The target is a bacterial protein with a helix-turn-helix, conjugative transposon-like domain, and the sequence used here may be just one domain of it. The binding site covers two mostly helical stretches and their adjoining loops, and mixes hydrophobic and charged side chains. The binder is an antibody Fv.

Target sequence: MGMDRNRFRPTLIPYSIIEAAVRGEPDAVRMVLRCYSGYIAALSKRTIRDKRGFSRIQMDIDLFRRLERKLLIIILQFYLD

Starting design: VH: DVQLQESGPSLVKPSQTLSLTCSVTGDSITSNDWSWIRKFPGNRLEYMGYVTYSGSTYYNPSLKSRISITRDTSKNQYYLDLNSVTTEDTATYYCANRIRGYWGQGTLVTVSA VL: DIVLTQSPATLSVTPGNSVSLSCRASQSVSVYFHWYQQKSHESPRLLIKYIEVLASGIPSRFSGSGSGTDFTLSINSVETEDFGMYFCQQSWGSVATFGGGTKLEIK

Predicted complex (target, then binder):
Amino acid sequence: MGMDRNRFRPTLIPYSIIEAAVRGEPDAVRMVLRCYSGYIAALSKRTIRDKRGFSRIQMDIDLFRRLERKLLIIILQFYLD
Amino acid sequence: DVQLQESGPSLVKPSQTLSLTCSVTGDSITSNDWSWIRKFPGNRLEYMGYVTYSGSTYYNPSLKSRISITRDTSKNQYYLDLNSVTTEDTATYYCANRIRGYWGQGTLVTVSA
Amino acid sequence: DIVLTQSPATLSVTPGNSVSLSCRASQSVSVYFHWYQQKSHESPRLLIKYIEVLASGIPSRFSGSGSGTDFTLSINSVETEDFGMYFCQQSWGSVATFGGGTKLEIK
């Protein structure tokens, strides 16, 4: 049983899910993106300063969406060639 | 290098079945997904459907009751059958590698009484 | 159905100038968006896959950009062999569709 979803790790996506994502199936694409969402979120955090000079972490949503697209393109291109 | 060639009748009468063959050379049809696409007079393109490397088929819903895509892996060919044609099915028909975007030369099929 | 609307329908350009072609989708297609070129008496040829990835053998003067619903094909310094028809295509979900095309012609 190579496709136990309860044991799915972020870096190991079942081949059948990749095939469905290559075909453009929305649920498969969502699963692929979910597997990497923590990594993308970490890369999308920015340090900002408030009016008092204190630093805090804020999510850059536009960067998050751009990274999602780039990652998906990379994955799809890898499996196409 | 990969080449695709469409073959079949250039004239089909209304109500008949349009049957086309795509012969693939330079690659095995079990290694890729393969499509049928048509171009109507006036430059409108319509994606008709495809067969996957494993033999599963996916059809444009507008054609679902009339279309069949099959293959013969021993001949390295795949086929289009379009039932109950009308003059509105007059078009240039292309076979294509779905993922890599290589297309055949196309074959004009006219549906006329 | 996801409708792709290309604009302009015809674009006249002097060789050496740069142009941009637009395609808008009626709903998001994620990254499942591609560009094809069809010259007179030829079959369509894949130019760009997945918004921005050049297909094999395509010159770097071609580039793609966009996201979600709005997409652009750019040609930097148009050459005489670039004239012809350009079609956008989406492959999101169960049914691929094409745009109506843009004719690129010499000015």
């Amino acid at each position: 049983m190579g496709m136990d979803r309860n044991r799915f790790r972020p870096t190991l996506i079942p081949y059948s899910i990749i095939e469905a994502a290559v075909r453009g199936e929305p649920d498969a694409v969502r699963m692929v993106l979910r597997c990497y969402s923590g990594y993308i979120a970490a890369l999308s955090k920015r340090t900002i300063r408030d009016k008092r000079g204190f630093s805090r972490i804020q999510m850059d949503i536009d960067l998050f969406r751009r990274l999602e697209r780039k990652l998906l393109i990379i994955i799809l291109q890898f499996y196409l060639d | 290098d990969v080449q695709l060639q469409e073959s079949g009748p250039s004239l089909v009468k209304p109500s008949q079945t349009l049957s086309l063959t795509c012969s693939v050379t330079g690659d095995s049809i079990t290694s890729n997904d393969w499509s049928w696409i048509r171009k109507f007079p006036g430059n409108r393109l319509e994606y008709m459907g495809y067969v996957t490397y494993s033999g599963s088929t996916y059809y444009n819903p507008s054609l679902k009751s009339r279309i069949s895509i099959t293959r013969d892996t021993s001949k390295n060919q795949y086929y289009l059958d379009l039932n109950s044609v009308t003059t509105e099915d007059t078009a240039t028909y292309y076979c294509a590698n779905r993922i890599r975007g290589y297309w055949g030369q196309g074959t004009l099929v006219t549906v006329s009484a | 159905d996801i409708v792709l609307t290309q604009s302009p329908a015809t674009l006249s350009v002097t060789p050496g100038n740069s142009v941009s072609l637009s395609c808008r989708a009626s709903q998001s297609v994620s990254v499942y968006f591609h560009w094809y070129q069809q010259k007179s008496h030829e079959s369509p040829r894949l130019l760009i896959k997945y918004i921005e990835v050049l297909a094999s053998g395509i010159p770097s003067r071609f580039s793609g950009s966009g996201s979600g619903t709005d997409f652009t094909l750019s040609i930097n310094s148009v050459e005489t062999e670039d004239f012809g028809m350009y079609f956008c295509q989406q492959s999101w979900g169960s049914v691929a569709t094409f745009g109506g095309g843009t004719k690129l012609e010499i000015k």

Binder residues carry H: or L: for the heavy or light chain, and target residues have no prefix. Numbering runs sequentially along each chain rather than following an antibody scheme. All structures and effects described here are computed predictions, with no experimental testing behind them.

## Candidate 1: L:S91L

L:Ser91, in CDR-L3, only grazes the target's Arg23 and Gly24. Changing it to leucine leaves computed binding about level, and the edit is not kept. The leucine still brushes Arg23. Elsewhere, H:Tyr53 trades its contacts with Glu19 for packing against Arg23, while H:Arg98 stops packing there.

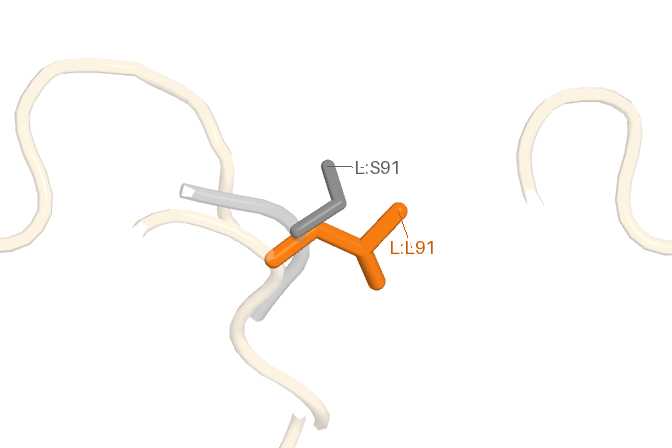
L:S91L, with the old side chain in gray and the new in orange; target residues, blue in these close-ups, are too distant to appear here. These views use one predicted model apiece and draw its polar contacts as dashes; the text counts only contacts that most of the models share.

## Candidate 2: L:K49M

The framework residue L:Lys49 forms a salt bridge with Asp81. With methionine in its place, the candidate comes out far behind in the prediction. No reliable bound arrangement emerges, so the cause is uncertain, though losing a positive charge beside the target's acidic end is a plausible one.

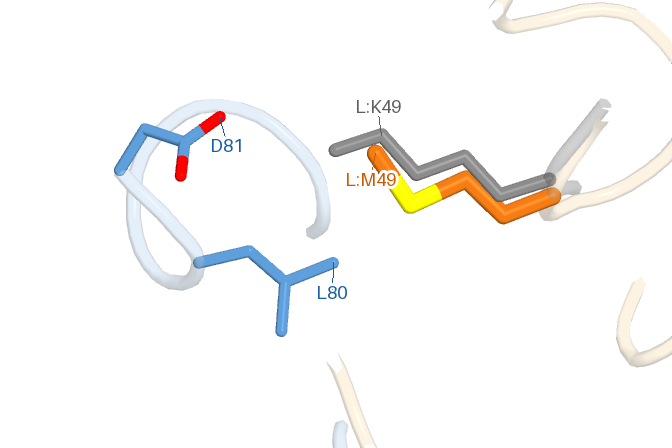
L:K49M laid onto the earlier design's pose, with Leu80 and Asp81.

## Candidate 3: L:E52P

In CDR-L2, L:Glu52 pairs with Lys70 and rests against Ile73. Proline here sends computed binding sharply down, and the antibody cannot be placed with confidence. The edit removes the charge and restricts the backbone, so it may both break the salt bridge and distort the loop.

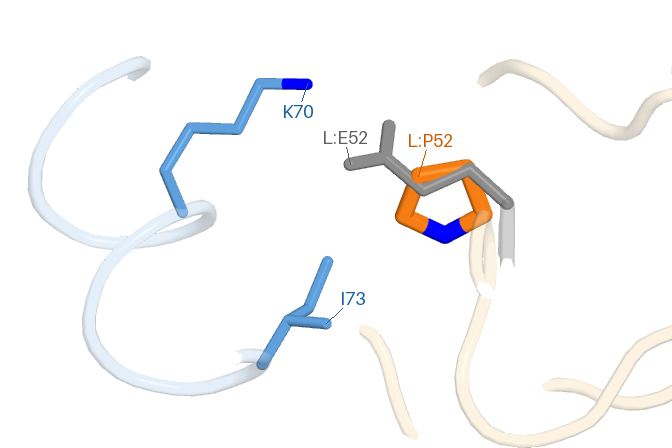
L:E52P superimposed on the earlier design's pose, beside Lys70 and Ile73.

## Candidate 4: L:Y32N

L:Tyr32, in CDR-L1, nestles among Ala21, Gly24, Val29 and Leu76 and hydrogen-bonds to the Ala21 backbone. Asparagine is predicted to be very harmful, leaving no trustworthy model of the complex. A short polar side chain probably cannot fill the largely nonpolar space that the ring occupies.

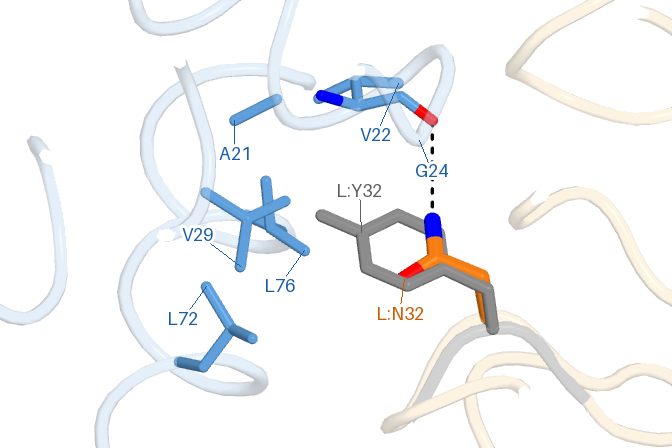
L:Y32N, with target residues including Ala21, Gly24, Val29 and Leu76.

## Candidate 5: L:S94H

L:Ser94, in CDR-L3, has no consistent contact with the target. The histidine version comes out ahead in the prediction and becomes the best design so far, so the edit is carried forward. L:His94 lies against Glu25, and H:Tyr53 adds packing with Arg23. The larger polar side chain likely helps by reaching an acidic loop residue that serine could not.

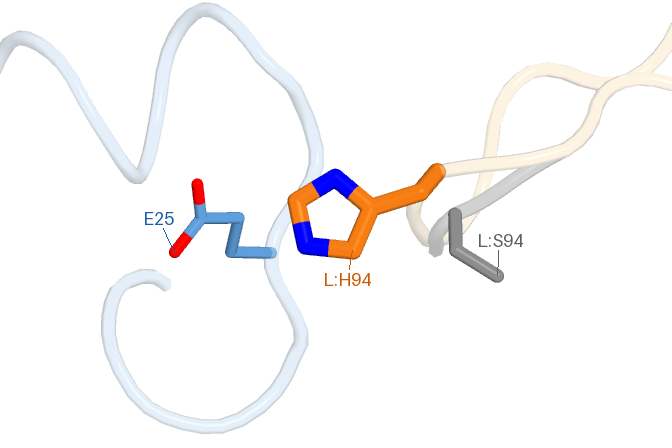
L:S94H beside the target's Glu25.

## Candidate 6: L:Y32F

This edit removes the hydroxyl from L:Tyr32, which bonds to the Ala21 backbone and contacts Gly24, Val29 and Leu76. It is predicted to be harmless but brings no gain, so tyrosine stays. Phenylalanine loses the hydrogen bond and retains the packing, suggesting that the ring does most of the work.

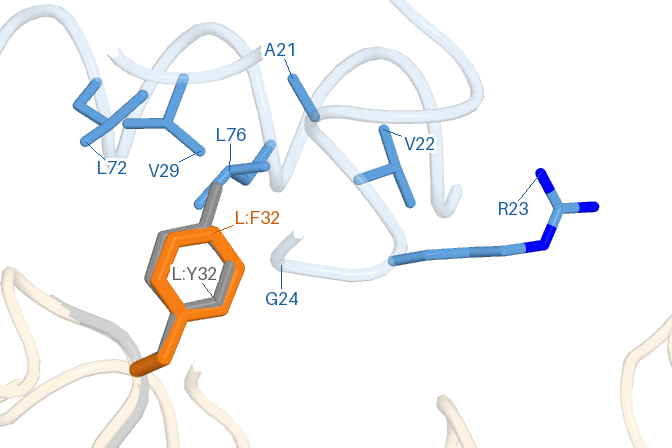
L:Y32F among target residues including Ala21, Gly24, Val29 and Leu76.

## Candidate 7: L:E52I

Isoleucine replaces L:Glu52, the partner of Lys70 and neighbor of Ile73. The result is inferior by the score to the best design so far. Contact with Ile73 survives, but the salt bridge does not. Both replacements at this position lose the charge, which probably matters; proline's heavier penalty may reflect added backbone strain.

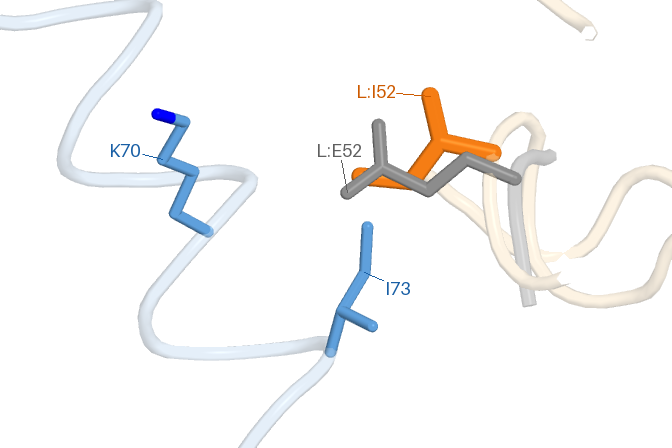
L:E52I with Lys70 and Ile73.

## Candidate 8: H:I99E

H:Ile99, in CDR-H3, sits against Leu80. The predicted effect of glutamate here is strongly negative. The new side chain still touches Leu80, while H:Tyr53 loses its packing with Arg23. Pressing a charge against a hydrophobic residue likely costs favorable interactions with water and offers little in return.

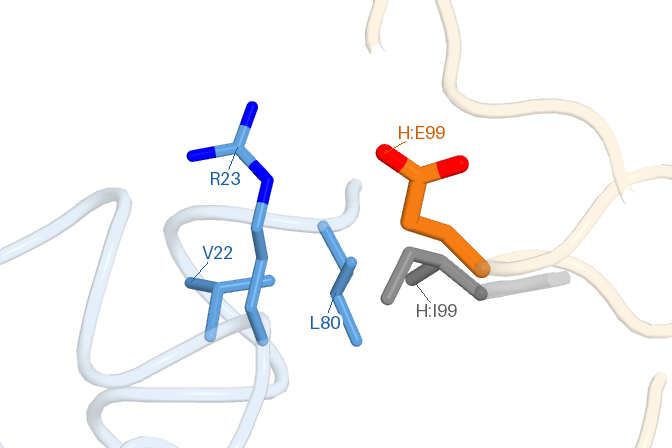
H:I99E with Val22, Arg23 and Leu80.

## Candidate 9: H:R100M

Next along CDR-H3, H:Arg100 hydrogen-bonds to the Leu80 backbone and forms a salt bridge with Asp81. Computed binding hardly moves with methionine, and arginine is retained. Methionine makes no lasting target contact. Around Arg23, H:Tyr50 gains packing, H:Tyr53 loses it, and H:Arg98 loses its hydrogen bond to the backbone. The bonds made by H:Arg100 seem dispensable, perhaps because water can replace them.

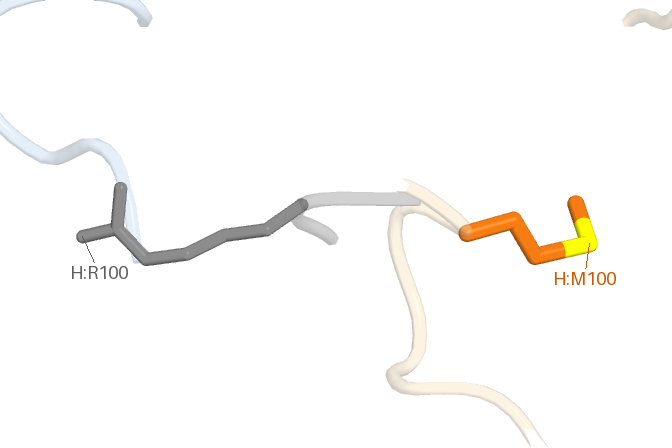
H:R100M, with the old binder laid onto the new pose and no target residue near enough to draw.

## Candidate 10: H:D33W

H:Asp33, in CDR-H1, makes a salt bridge with Arg23. Tryptophan leaves the candidate far inferior by the score. Its ring lies against Arg23, and H:Tyr53 no longer does. That packing apparently cannot replace the charge pair, and the extra bulk may also crowd the site.

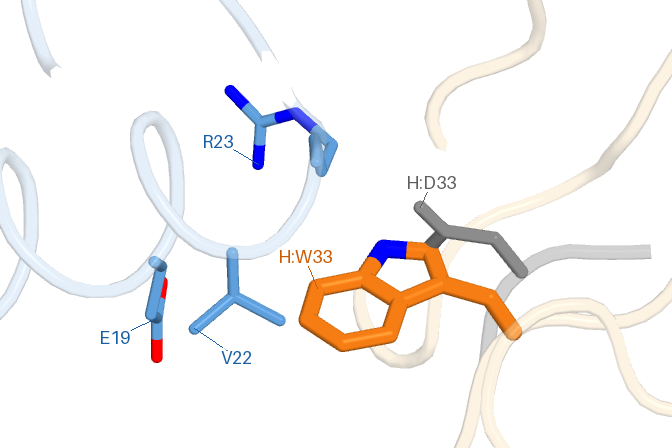
H:D33W with Glu19, Val22 and Arg23.

## Candidate 11: H:R100W

Tryptophan now replaces H:Arg100, which bonds to the Leu80 backbone and to Asp81. Computed binding goes down. The ring touches both target residues but makes neither polar interaction. Since methionine gives up those same interactions at no clear cost, the likelier problem is a bulky, rigid ring beside the target's charged end.

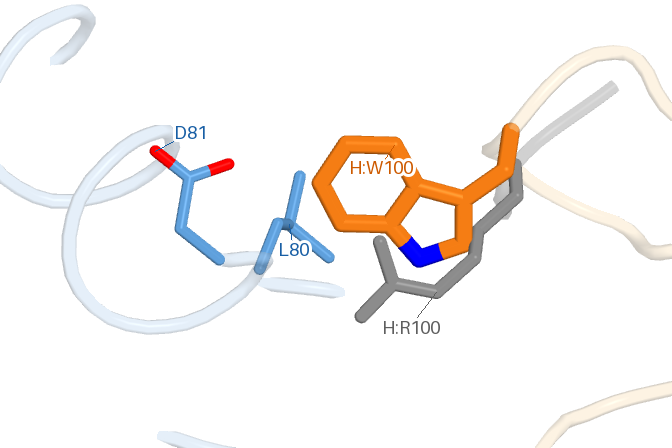
H:R100W beside Leu80 and Asp81.

## Candidate 12: H:Y58L

H:Tyr58, in CDR-H2, makes only glancing contact with Glu25. With leucine there, the candidate comes out behind in the prediction. Leucine has no regular contact with the target, but so small a change at the interface does not readily explain the drop.

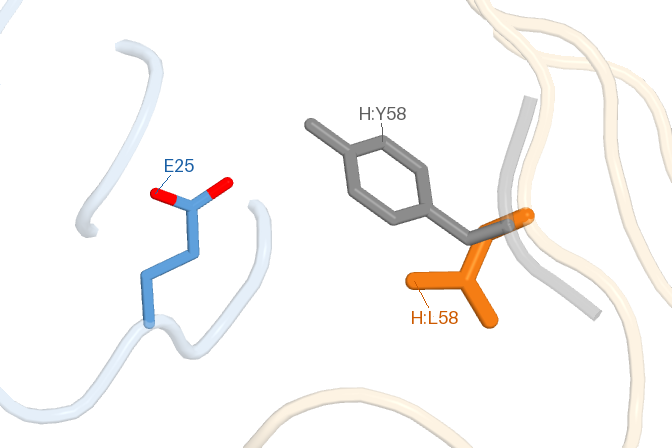
H:Y58L with Glu25.

## Candidate 13: L:Y32L

Leucine takes the place of L:Tyr32, with its hydrogen bond to Ala21 and its seat against Gly24, Val29 and Leu76. Computed binding falls steeply, and no dependable pose is found. Alongside the asparagine and phenylalanine results, this suggests that being hydrophobic is not enough: the position seems to need the size and flat shape of an aromatic ring.

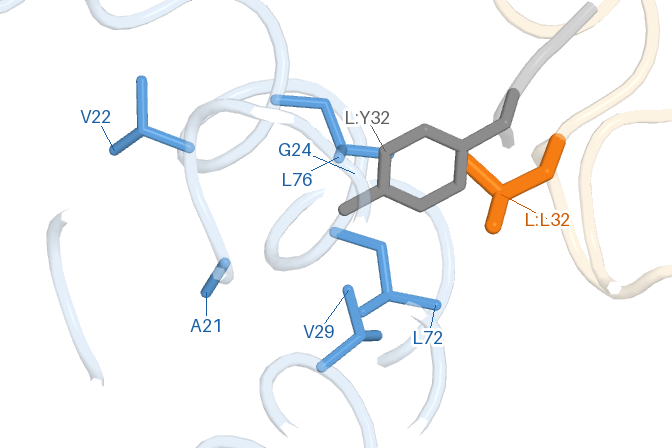
L:Y32L, with nearby target residues including Ala21, Gly24, Val29 and Leu76.

## Candidate 14: H:Y53N

H:Tyr53, in CDR-H2, hydrogen-bonds to Glu19 and leans on both Glu19 and Arg23. Asparagine is predicted to be helpful, and the edit joins L:S94H in the best design so far. H:Asn53 gives up the packing but hydrogen-bonds to both residues. Its compact amide can donate a bond to glutamate and accept one from arginine, which probably suits this charged pair better than a ring does.

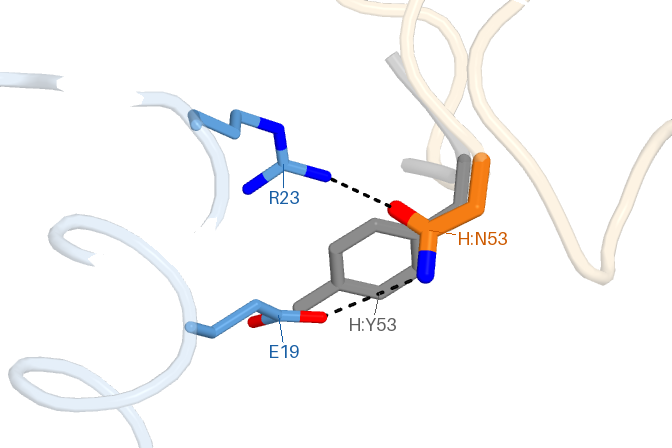
H:Y53N with Glu19 and Arg23.

## Candidate 15: L:Y32F

With H:Asn53 in place, phenylalanine again replaces L:Tyr32, which still bonds to Ala21 and touches Gly24, Val29 and Leu76. The predicted effect is neutral, and the edit is not adopted. Once more the packing persists without the hydrogen bond, supporting the idea that the hydroxyl is optional.

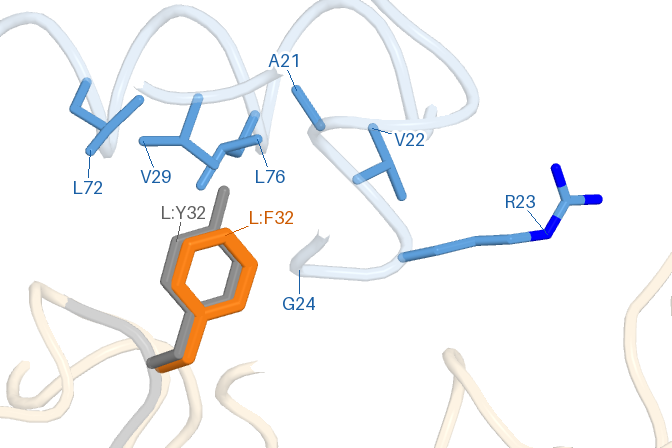
L:Y32F, shown with target residues including Ala21, Gly24, Val29 and Leu76.

## The resulting design

The best design overall is L:S94H + H:Y53N. It comes out ahead of the starting design in the prediction, and its interface is modelled with moderate confidence.

Final design: VH: DVQLQESGPSLVKPSQTLSLTCSVTGDSITSNDWSWIRKFPGNRLEYMGYVTNSGSTYYNPSLKSRISITRDTSKNQYYLDLNSVTTEDTATYYCANRIRGYWGQGTLVTVSA VL: DIVLTQSPATLSVTPGNSVSLSCRASQSVSVYFHWYQQKSHESPRLLIKYIEVLASGIPSRFSGSGSGTDFTLSINSVETEDFGMYFCQQSWGHVATFGGGTKLEIK

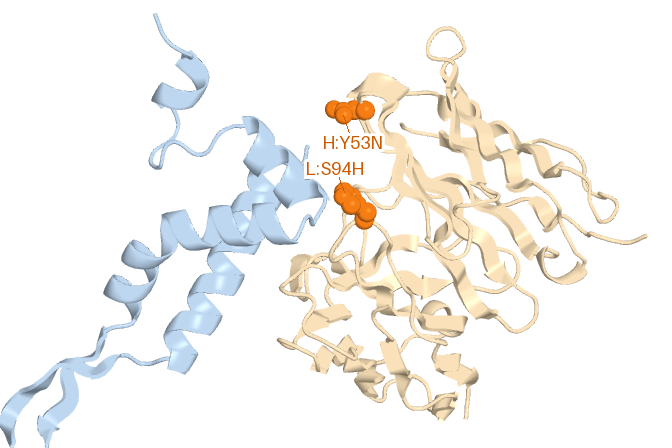
The whole final complex, with the target in pale blue, the binder in pale orange and the side chains changed by L:S94H + H:Y53N as orange spheres.

## What this target wants

The predictions favor nonpolar side chains over the hydrophobic part of the site: an aromatic ring at L:32, either tyrosine or phenylalanine, against Val29 and Leu76, and a hydrophobic residue like H:Ile99 against Val22 and Leu80. L:Val31, L:Tyr50 and L:Trp92 add packing in the model, though no edit tests them.

Around that patch, they favor matched charges and polar partners: H:Asp33 for Arg23, L:Glu52 for Lys70, a small amide at H:53 for Glu19 and Arg23, and histidine at L:94 for Glu25. They also favor keeping L:Lys49, although its starting salt bridge with Asp81 is not among the final model's contacts. H:100 is more forgiving, tolerating methionine but not tryptophan.

The changes to avoid, by these predictions, are removing the ring at L:32, putting a negative charge at H:99, trading the charges at H:33, L:49 or L:52 for nonpolar residues, and replacing H:Tyr58 with leucine.